User: A phenylalanine on a helix of the actinomycete protein Lsr2 sits amid the site this nanobody is modelled to cover. What surrounds it?

Target: MARVTAPVSDFTGKVAGTDFVDGVGQTDNPASLAYFFRQGYTVDVEAEDLTEKFATWSETKDFKGATKAQLVAFAEQHDPVIDLGEASTKAEILAVIEAALADNGGDGEPEE

Starting nanobody: QVQLQESGGGLVQAGGSLRLSCAASGNLGSNWVTGWYRQAPGKEREFVAGIDSGGSHEADSVKGRFTISRDNAKNTVYLQMNSLKPEDTAVYYCAALHLLLLVLYWGQGTQVTVSS

A model of the two together, with the target as the first chain:
């Protein structure tokens, strides 16, 4: 869930499927968040640094506990970029990532 | 992860134009929305413009003078600033939100100074 702050600080009502009270709403819907950000609403999100998680996942090839969003970001930021193609489910995305990492010398375990 | 680097700022006379660029170190695809913000001394950071695959929007204070655009092949977002006024003087920041991760990335900012 992301906290969204309307440009009018005392706004109360519904916009893009999100209820606002005194200028504040919450949503995790990607289409709503894109709309709010594009329209100048403040989207309050926690700072998240995935650098260590990505490094660990690259080394171990163990994505236990990774969310779908984190797997998408891992693929986007990998060098070379892992093209997810038509993969859309977490399982499909993970399969593409695992295949790409296996082709690069089978580093699922550090020694292999 | 994604690093954002603004460029194109500087000193310009009122009525002039500048084009700001925000280059991303990673891929900015359909999971991203990007925008420009600005902060004048002693003021809060304010929205200037935003863009994603669904469209673009410029704040009322700059509408008709500023235009946001994106070049997907270059992973770069632009802000074309025309008819600049002294009130536009600020540090301009590029921002990118990952819509699935819910993580917001900021650039370091570029100074725009509009003299009368």
């Amino acid at each position: 869930m992301a906290r969204v702050t309307a440009p009018v600080s005392d706004f109360t009502g519904k916009v893009a499927g999100t209820d606002f009270v005194d200028g504040v709403g919450q949503t995790d819907n990607p289409a709503s968040l894109a709309y709010f950000f594009r329209q100048g609403y403040t989207v309050d999100v926690e700072a998240e640094d995935l650098t260590e998680k990505f490094a660990t996942w690259s080394e171990t090839k163990d994505f236990k506990g990774a969310t779908k969003a984190q797997l998408v970001a891992f693929a986007e930021q990998h060098d070379p970029v892992i093209d997810l193609g038509e993969a859309s489910t977490k399982a499909e995305i993970l399969a593409v990532i695992e295949a790409a990492l296996a082709d690069n010398g089978g580093d699922g375990e550090p020694e292999e | 992860q994604v690093q954002l680097q603004e460029s194109g700022g500087g000193l310009v006379q009122a009525g002039g134009s500048l084009r700001l660029s925000c280059a991303a170190s990673g891929n900015l695809g359909s999971n991203w929305v990007t925008g420009w913000y600005r902060q004048a001394p002693g003021k809060e950071r304010e929205f200037v413009a935003g863009i994603d695959s669904g469209g673009s929007h410029e704040a009322d204070s700059v509408k008709g003078r500023f235009t946001i655009s994106r070049d997907n092949a270059k992973n770069t977002v632009y802000l074309q600033m025309n008819s600049l006024k002294p009130e536009d003087t600020a540090v301009y920041y590029c921002a990118a939100l990952h819509l699935l991760l819910l993580v917001l990335y900021w650039g370091q900012g570029t100074q725009v100074t509009v003299s009368s």

Model: All structures and outcomes here are computed predictions, not laboratory measurements. Numbering is sequential along each chain and follows no antibody scheme.

That residue, target Phe37, is enclosed by binder Val33, Tyr37, Leu97 and Leu104. Beside it, target Arg38 forms a salt bridge with Asp52 in the binder's CDR2 loop. The leucine-rich CDR3 reaches another target helix, where Glu76 hydrogen-bonds to binder Asn31 and His98.

User: Taking that nanobody as the baseline, evaluate the effect of p.Asn27Thr + p.Gly50Glu + p.Ile51Leu on affinity.

Model: Predicted affinity decreases sharply, so the baseline stays. Binder Asn27 in CDR1 only grazes target Glu76, Gln77 and Val81, while Gly50 and Ile51 in CDR2 brush target Arg38. The mutant cannot be placed reliably. Those faint contacts don't explain why, though glutamate may not fit where glycine does.

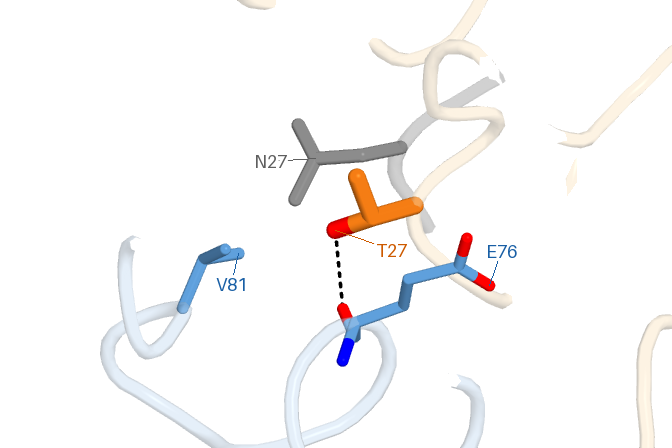
The p.Asn27Thr swap near target Glu76 and Val81, with the old side chain gray, the new one orange and target residues blue. In every panel, a dashed line is a polar contact in that particular model; a bond that most other predictions lack is treated as absent in the text.

User: Would you expect p.Trp32Tyr + p.Leu100Ile + p.Leu101Val to help engagement?

Model: No, it should hinder engagement, and the swaps are dropped. In CDR3, position 100 keeps target Pro30 but loses Ala69. The shorter Val101 holds target Ala69 and picks up Val72, but gives up Leu50, Gln70 and Ala73. CDR1 position 32 remains marginal. Reduced hydrophobic packing is a plausible cause.

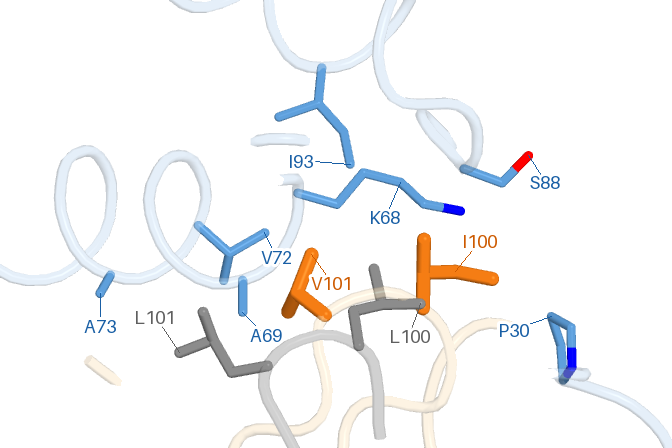
The p.Leu100Ile + p.Leu101Val swaps near target Pro30, Ala69, Val72 and Ala73.

User: Which direction does affinity move with p.Gly29Ser + p.Trp32Tyr + p.Leu101Ile?

Model: Upward, by prediction, and this becomes the baseline. In CDR1, two previously peripheral positions gain hydrogen bonds: Ser29 to target Glu76, and Tyr32 to target Gln77. Binder Ile101, the same size as leucine, preserves the packing against target Leu50, Ala69, Gln70 and Ala73. Binder Leu102 also gains a backbone hydrogen bond with target Glu46. Adding polar contacts while preserving packing may explain the gain.

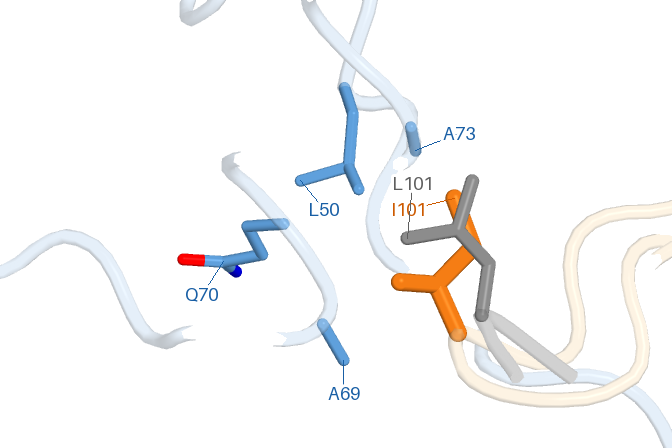
The p.Leu101Ile swap among target Leu50, Ala69, Gln70 and Ala73.

User: Is p.Val33Asp + p.Asp52Glu expected to keep, gain or lose binding?

Model: It is expected to lose binding heavily, and is discarded. No dependable bound arrangement emerges. Binder Val33 normally rests against target Ala34 and Phe37, where burying a carboxylate would probably be costly. Binder Glu52 keeps the charge that pairs with target Arg38, but its extra length could spoil the geometry.

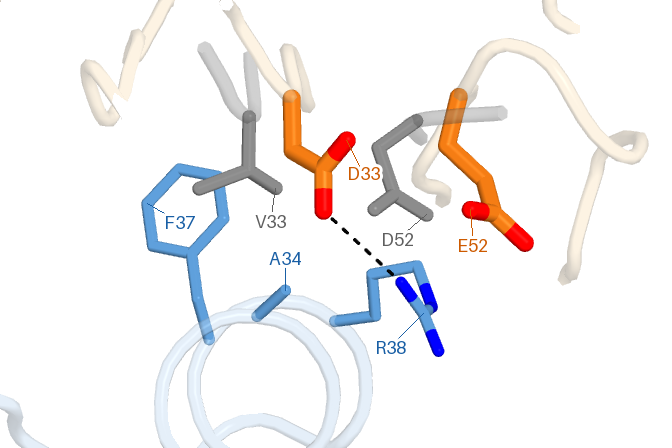
The p.Val33Asp + p.Asp52Glu swaps with target Ala34, Phe37 and Arg38.

User: Should p.Thr34Tyr + p.Gly55Asn + p.Leu99Phe be avoided?

Model: Not necessarily; it is predicted to be about neutral, and the baseline stays. Binder position 34 still only skims target Phe37, while Asn55 in CDR2 makes firmer contact with target Arg38. Binder Phe99 keeps target Ala34 and trades Leu33 for Pro30, suggesting room for a larger hydrophobic side chain.

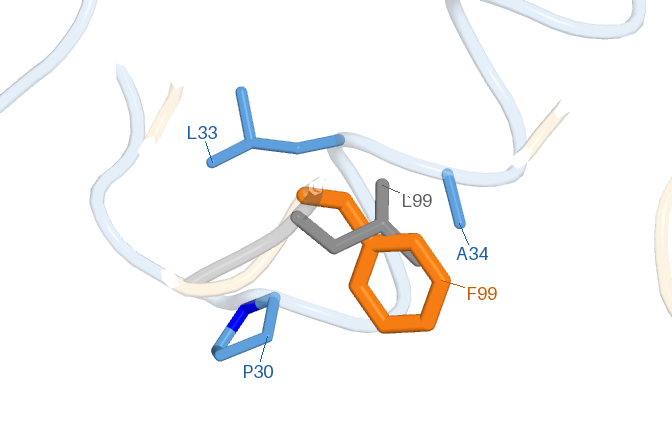
The p.Leu99Phe swap beside target Pro30, Leu33 and Ala34.

User: Is binding lower or higher after p.Gly54Arg + p.Ser56Asn + p.Leu99Gln?

Model: Much lower in the prediction, with no convincing complex, so nothing carries forward. Binder Leu99 covers target Leu33 and Ala34, a nonpolar patch poorly suited to glutamine's amide. CDR2 positions 54 and 56 lie at the fringe of target Arg38, which a new arginine might repel. Either effect could contribute.

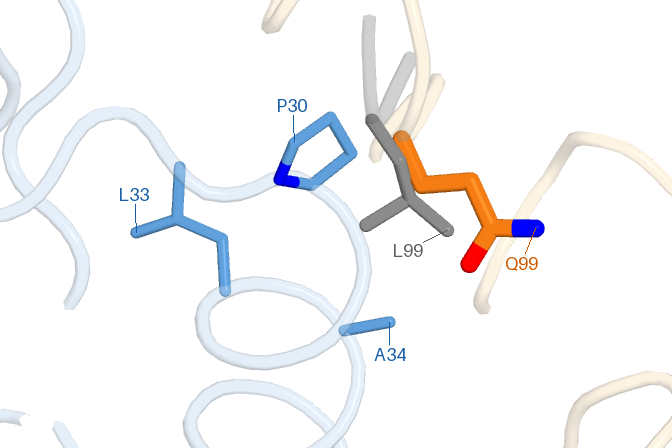
The p.Leu99Gln swap beside target Pro30, Leu33 and Ala34.

User: Evaluate the effect of p.Gly54Glu + p.His57Asn + p.Leu102Arg.

Model: Computed affinity increases, making this the baseline. Binder Arg102 retains leucine's contact with target Ala2 and its backbone bond with Glu46, then adds a salt bridge to that glutamate. Binder Asn57 keeps the hydrogen bond to target Gln39 and adds one to the Arg38 backbone. Binder Glu54 hardly reaches target Arg38. The new polar links probably help, though their shares cannot be separated.

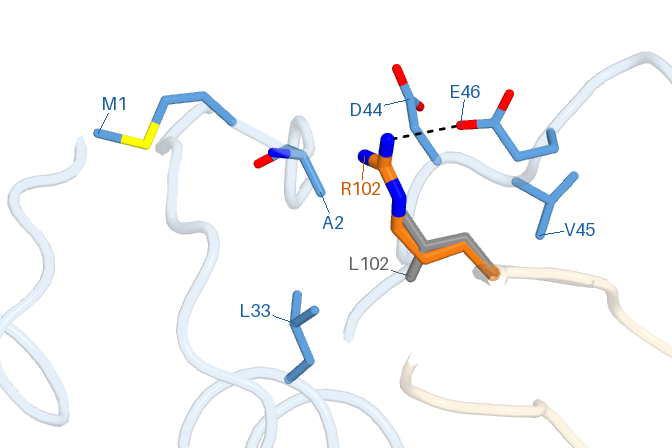
The p.Leu102Arg swap near target Ala2, Leu33, Asp44 and Glu46.

User: Would you expect p.Asn57Arg + p.Ile101Val + p.Arg102Lys to help?

Model: No, it is predicted to hinder binding, and the baseline stands. Binder Lys102 pairs with target Asp28, abandoning both the salt bridge and the backbone bond to Glu46, so positive charge alone may not suffice. Binder Arg57 replaces asparagine's hydrogen bonds with one to the backbone of target Gln39. Binder Val101 touches the same residues as isoleucine, with less bulk.

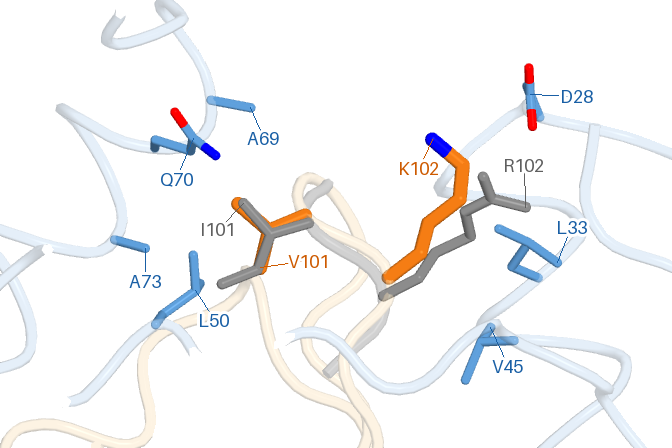
The p.Ile101Val + p.Arg102Lys swaps with target Asp28, Val45, Leu50 and Ala73.

User: Which way does affinity move with p.Asn57Arg + p.Leu100Ile + p.Ile101Val?

Model: Steeply downward, as modelled, so the mutant is set aside. Its position on the target is too uncertain to read contacts from. It may disturb binder Asn57's hydrogen bonds along with CDR3's fit against target Pro30 and the patch around Ala69. Even similar aliphatic side chains differ in reach and branching.

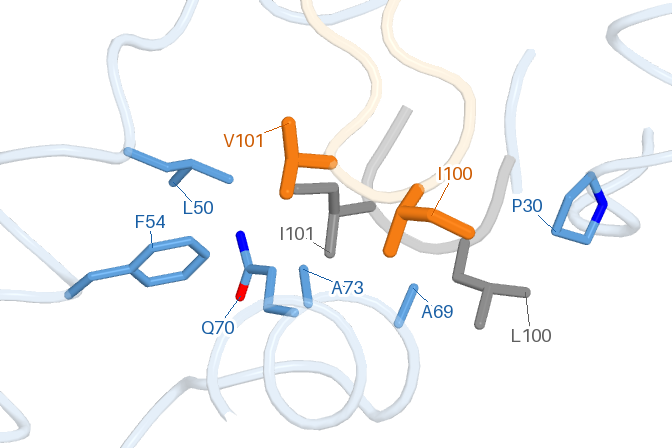
The p.Leu100Ile + p.Ile101Val swaps with target Pro30, Leu50, Ala69 and Ala73.

User: Is p.Glu54Ile + p.Tyr105Trp likely to keep, gain or lose binding?

Model: A loss is predicted, and neither swap is kept. Tyr105 in CDR3 hydrogen-bonds to target Gln77, whereas tryptophan, lacking the hydroxyl, merely leans against it. Binder Tyr32 also loses its hold on target Glu76, and position 54 loses its glancing contact with target Arg38. A weakened polar network is the likely cost.

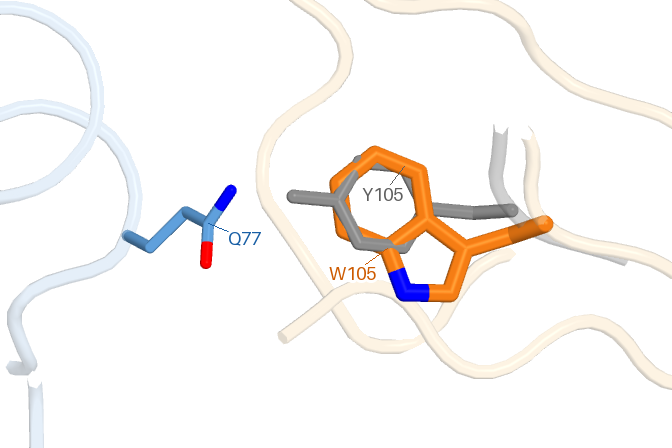
The p.Tyr105Trp swap next to target Gln77.

User: Should p.Asn31Pro + p.Tyr32Val + p.Thr34Val be avoided?

Model: Yes, predicted binding drops greatly, leaving the baseline in place. Binder Asn31 hydrogen-bonds to target Glu76, and binder Tyr32 to both Glu76 and Gln77. Proline and valine side chains cannot do this, and both disengage. Binder Asn27 and Ser29 lose their bonds to Glu76 too, while position 34 stays marginal. CDR1 appears to release this helix.

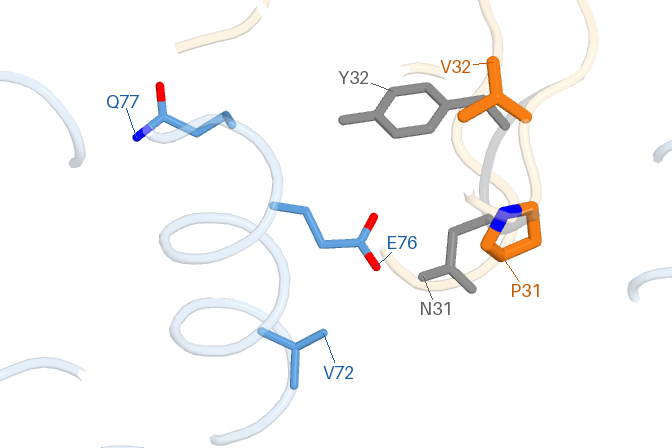
The p.Asn31Pro + p.Tyr32Val swaps near target Val72, Glu76 and Gln77.

User: Is binding lower or higher after p.Thr34Ala + p.Leu100Pro?

Model: Lower, by prediction, so both are dropped. Binder Leu100 lies against target Pro30, but its replacement only brushes target Ala69. Binder position 34 still scarcely meets target Phe37. CDR1 also loses some contact with target Glu76, so proline's backbone constraint may have effects beyond the lost packing.

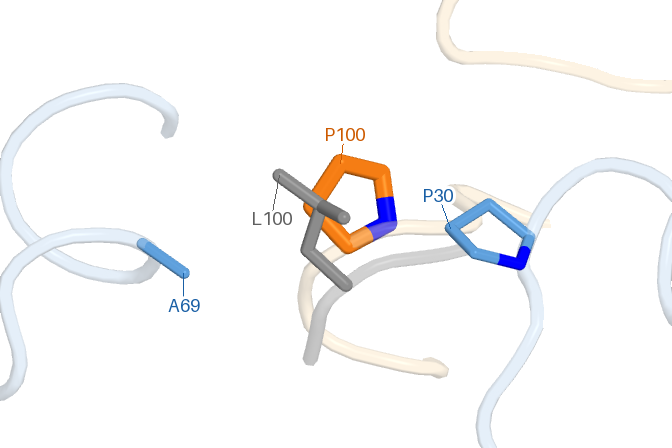
The p.Leu100Pro swap with target Pro30 and Ala69.

User: Evaluate the effect of p.Gly35Thr + p.Ala95Lys + p.Tyr105Arg.

Model: Modelled affinity decreases, and the baseline is unchanged. Binder Thr35 gains packing against target Phe37, which binder Lys95, like alanine, only grazes. Binder Arg105 forfeits tyrosine's hydrogen bond to target Gln77 and hardly reaches Asp49. That loss, or the difficulty of accommodating lysine, may outweigh the added packing.

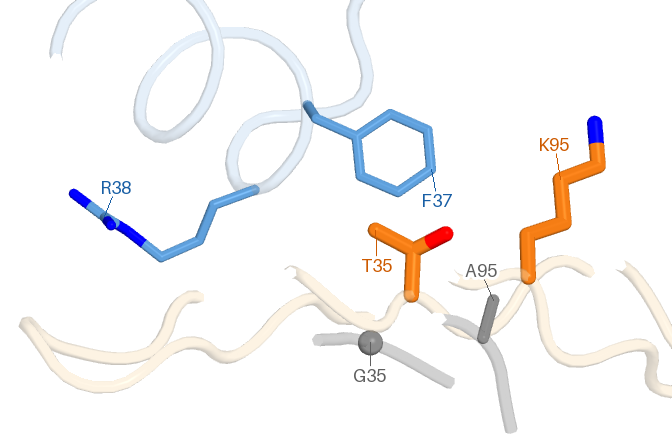
The p.Gly35Thr + p.Ala95Lys swaps near target Phe37 and Arg38.

User: Would you expect p.Ser29Ala + p.Val33Ile + p.Leu97Glu to help engagement?

Model: No, it is expected to hinder it severely, and is rejected. No trustworthy complex results. Binder Leu97 sits against target Phe37 and Val43, so glutamate would put charge into the hydrophobic core. That is the leading suspect, although binder Ile33 adds bulk there and Ala29 removes a hydroxyl beside target Glu76.

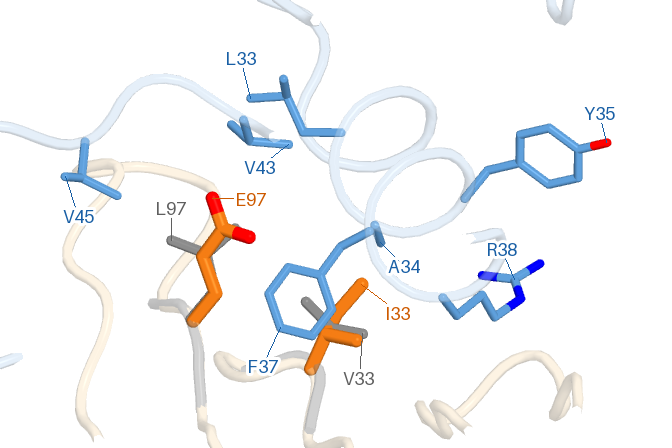
The p.Val33Ile + p.Leu97Glu swaps laid onto the baseline's pose, with target Ala34, Phe37 and Val43.

User: Which direction does affinity move with p.Gly26Lys + p.Ser29Ala?

Model: Upward in the prediction, and both swaps join the baseline. Where glycine makes only glancing contacts, Lys26 in CDR1 lies along target Gln77 and hydrogen-bonds to its backbone. Binder Ala29 loses serine's bond to target Glu76, which is evidently dispensable here. Binder Leu100 adds target Val72, and binder Arg102 adds target Leu33 and a bond to the Asp44 backbone. Together these gains seem to outweigh the losses.

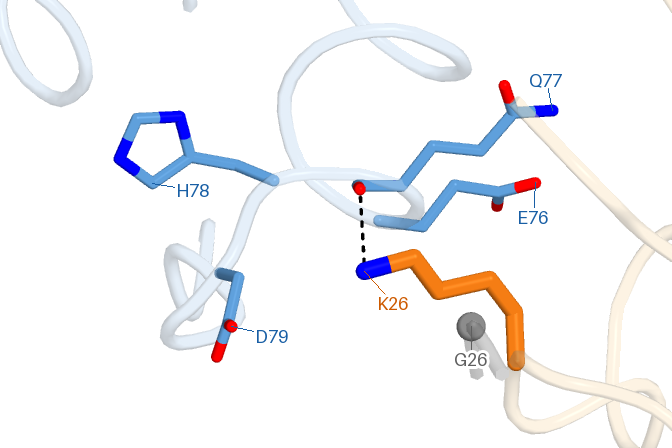
The p.Gly26Lys swap beside target Glu76, Gln77, His78 and Asp79.

User: Is p.His98Leu + p.Arg102Pro + p.Tyr105Phe expected to keep, gain or lose binding?

Model: A large loss is expected, so the baseline holds. The mutant has no credible placement. Each swap removes a polar group that CDR3 uses: His98 bonds to target Glu76, Arg102 to target Asp44 and Glu46, and Tyr105 to target Gln77. Proline also lacks a backbone hydrogen to donate. Any of these losses could matter.

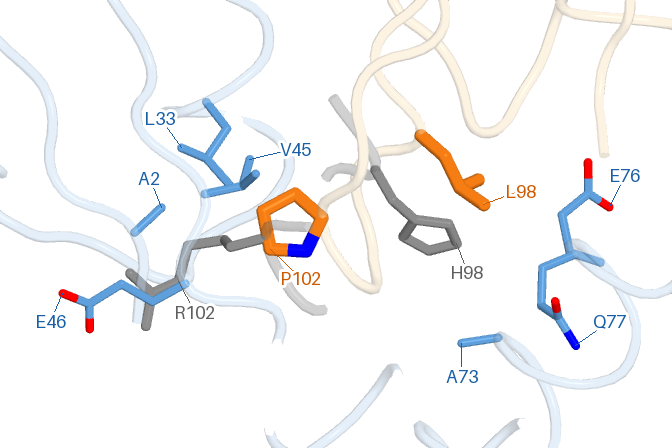
The p.His98Leu + p.Arg102Pro swaps with target Ala2, Glu46, Ala73 and Glu76.

User: Which design comes out best overall, and what does this target want?

Model: The best carries p.Gly26Lys + p.Gly29Ala + p.Trp32Tyr + p.Gly54Glu + p.His57Asn + p.Leu101Ile + p.Leu102Arg. It is predicted to be far better than the start, with moderate confidence in its interface.

Final nanobody: QVQLQESGGGLVQAGGSLRLSCAASKNLASNYVTGWYRQAPGKEREFVAGIDSEGSNEADSVKGRFTISRDNAKNTVYLQMNSLKPEDTAVYYCAALHLLIRVLYWGQGTQVTVSS

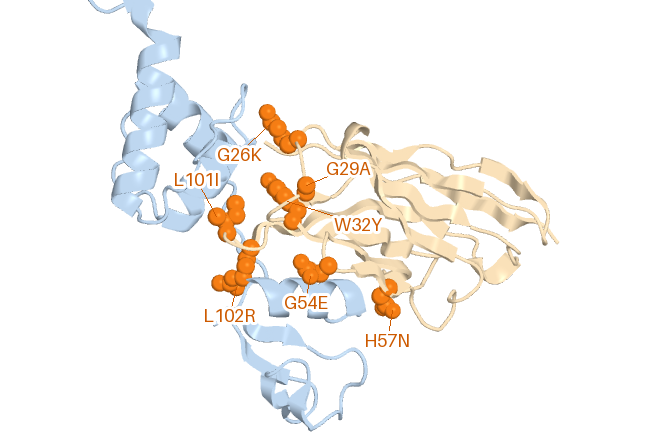
The final complex, with the target pale blue, the binder pale orange and side chains that differ from the start as orange spheres.

The predictions favor a hydrophobic center with a polar rim, though every mutant combines swaps, so individual preferences are inferred. In the center, keep binder Val33, Tyr37, Leu97 and Leu104 around target Phe37. Binder position 99 accepts leucine or phenylalanine, 100 favors leucine against target Pro30, and 101 favors isoleucine or leucine against target Leu50 and Ala73.

At the rim, the predictions favor binder Asp52 and Asn57 facing target Arg38 and Gln39, and binder Arg102 pairing with target Glu46 through both backbone and side chain. Target Glu76 and Gln77 want hydrogen-bonding partners, supplied by binder Lys26, Asn31, Tyr32, His98 and Tyr105.

Avoid charged or polar side chains at binder positions 33, 97 and 99, valine at 101, proline in the contacting loops, and swaps that strip several hydrogen bonds from the rim.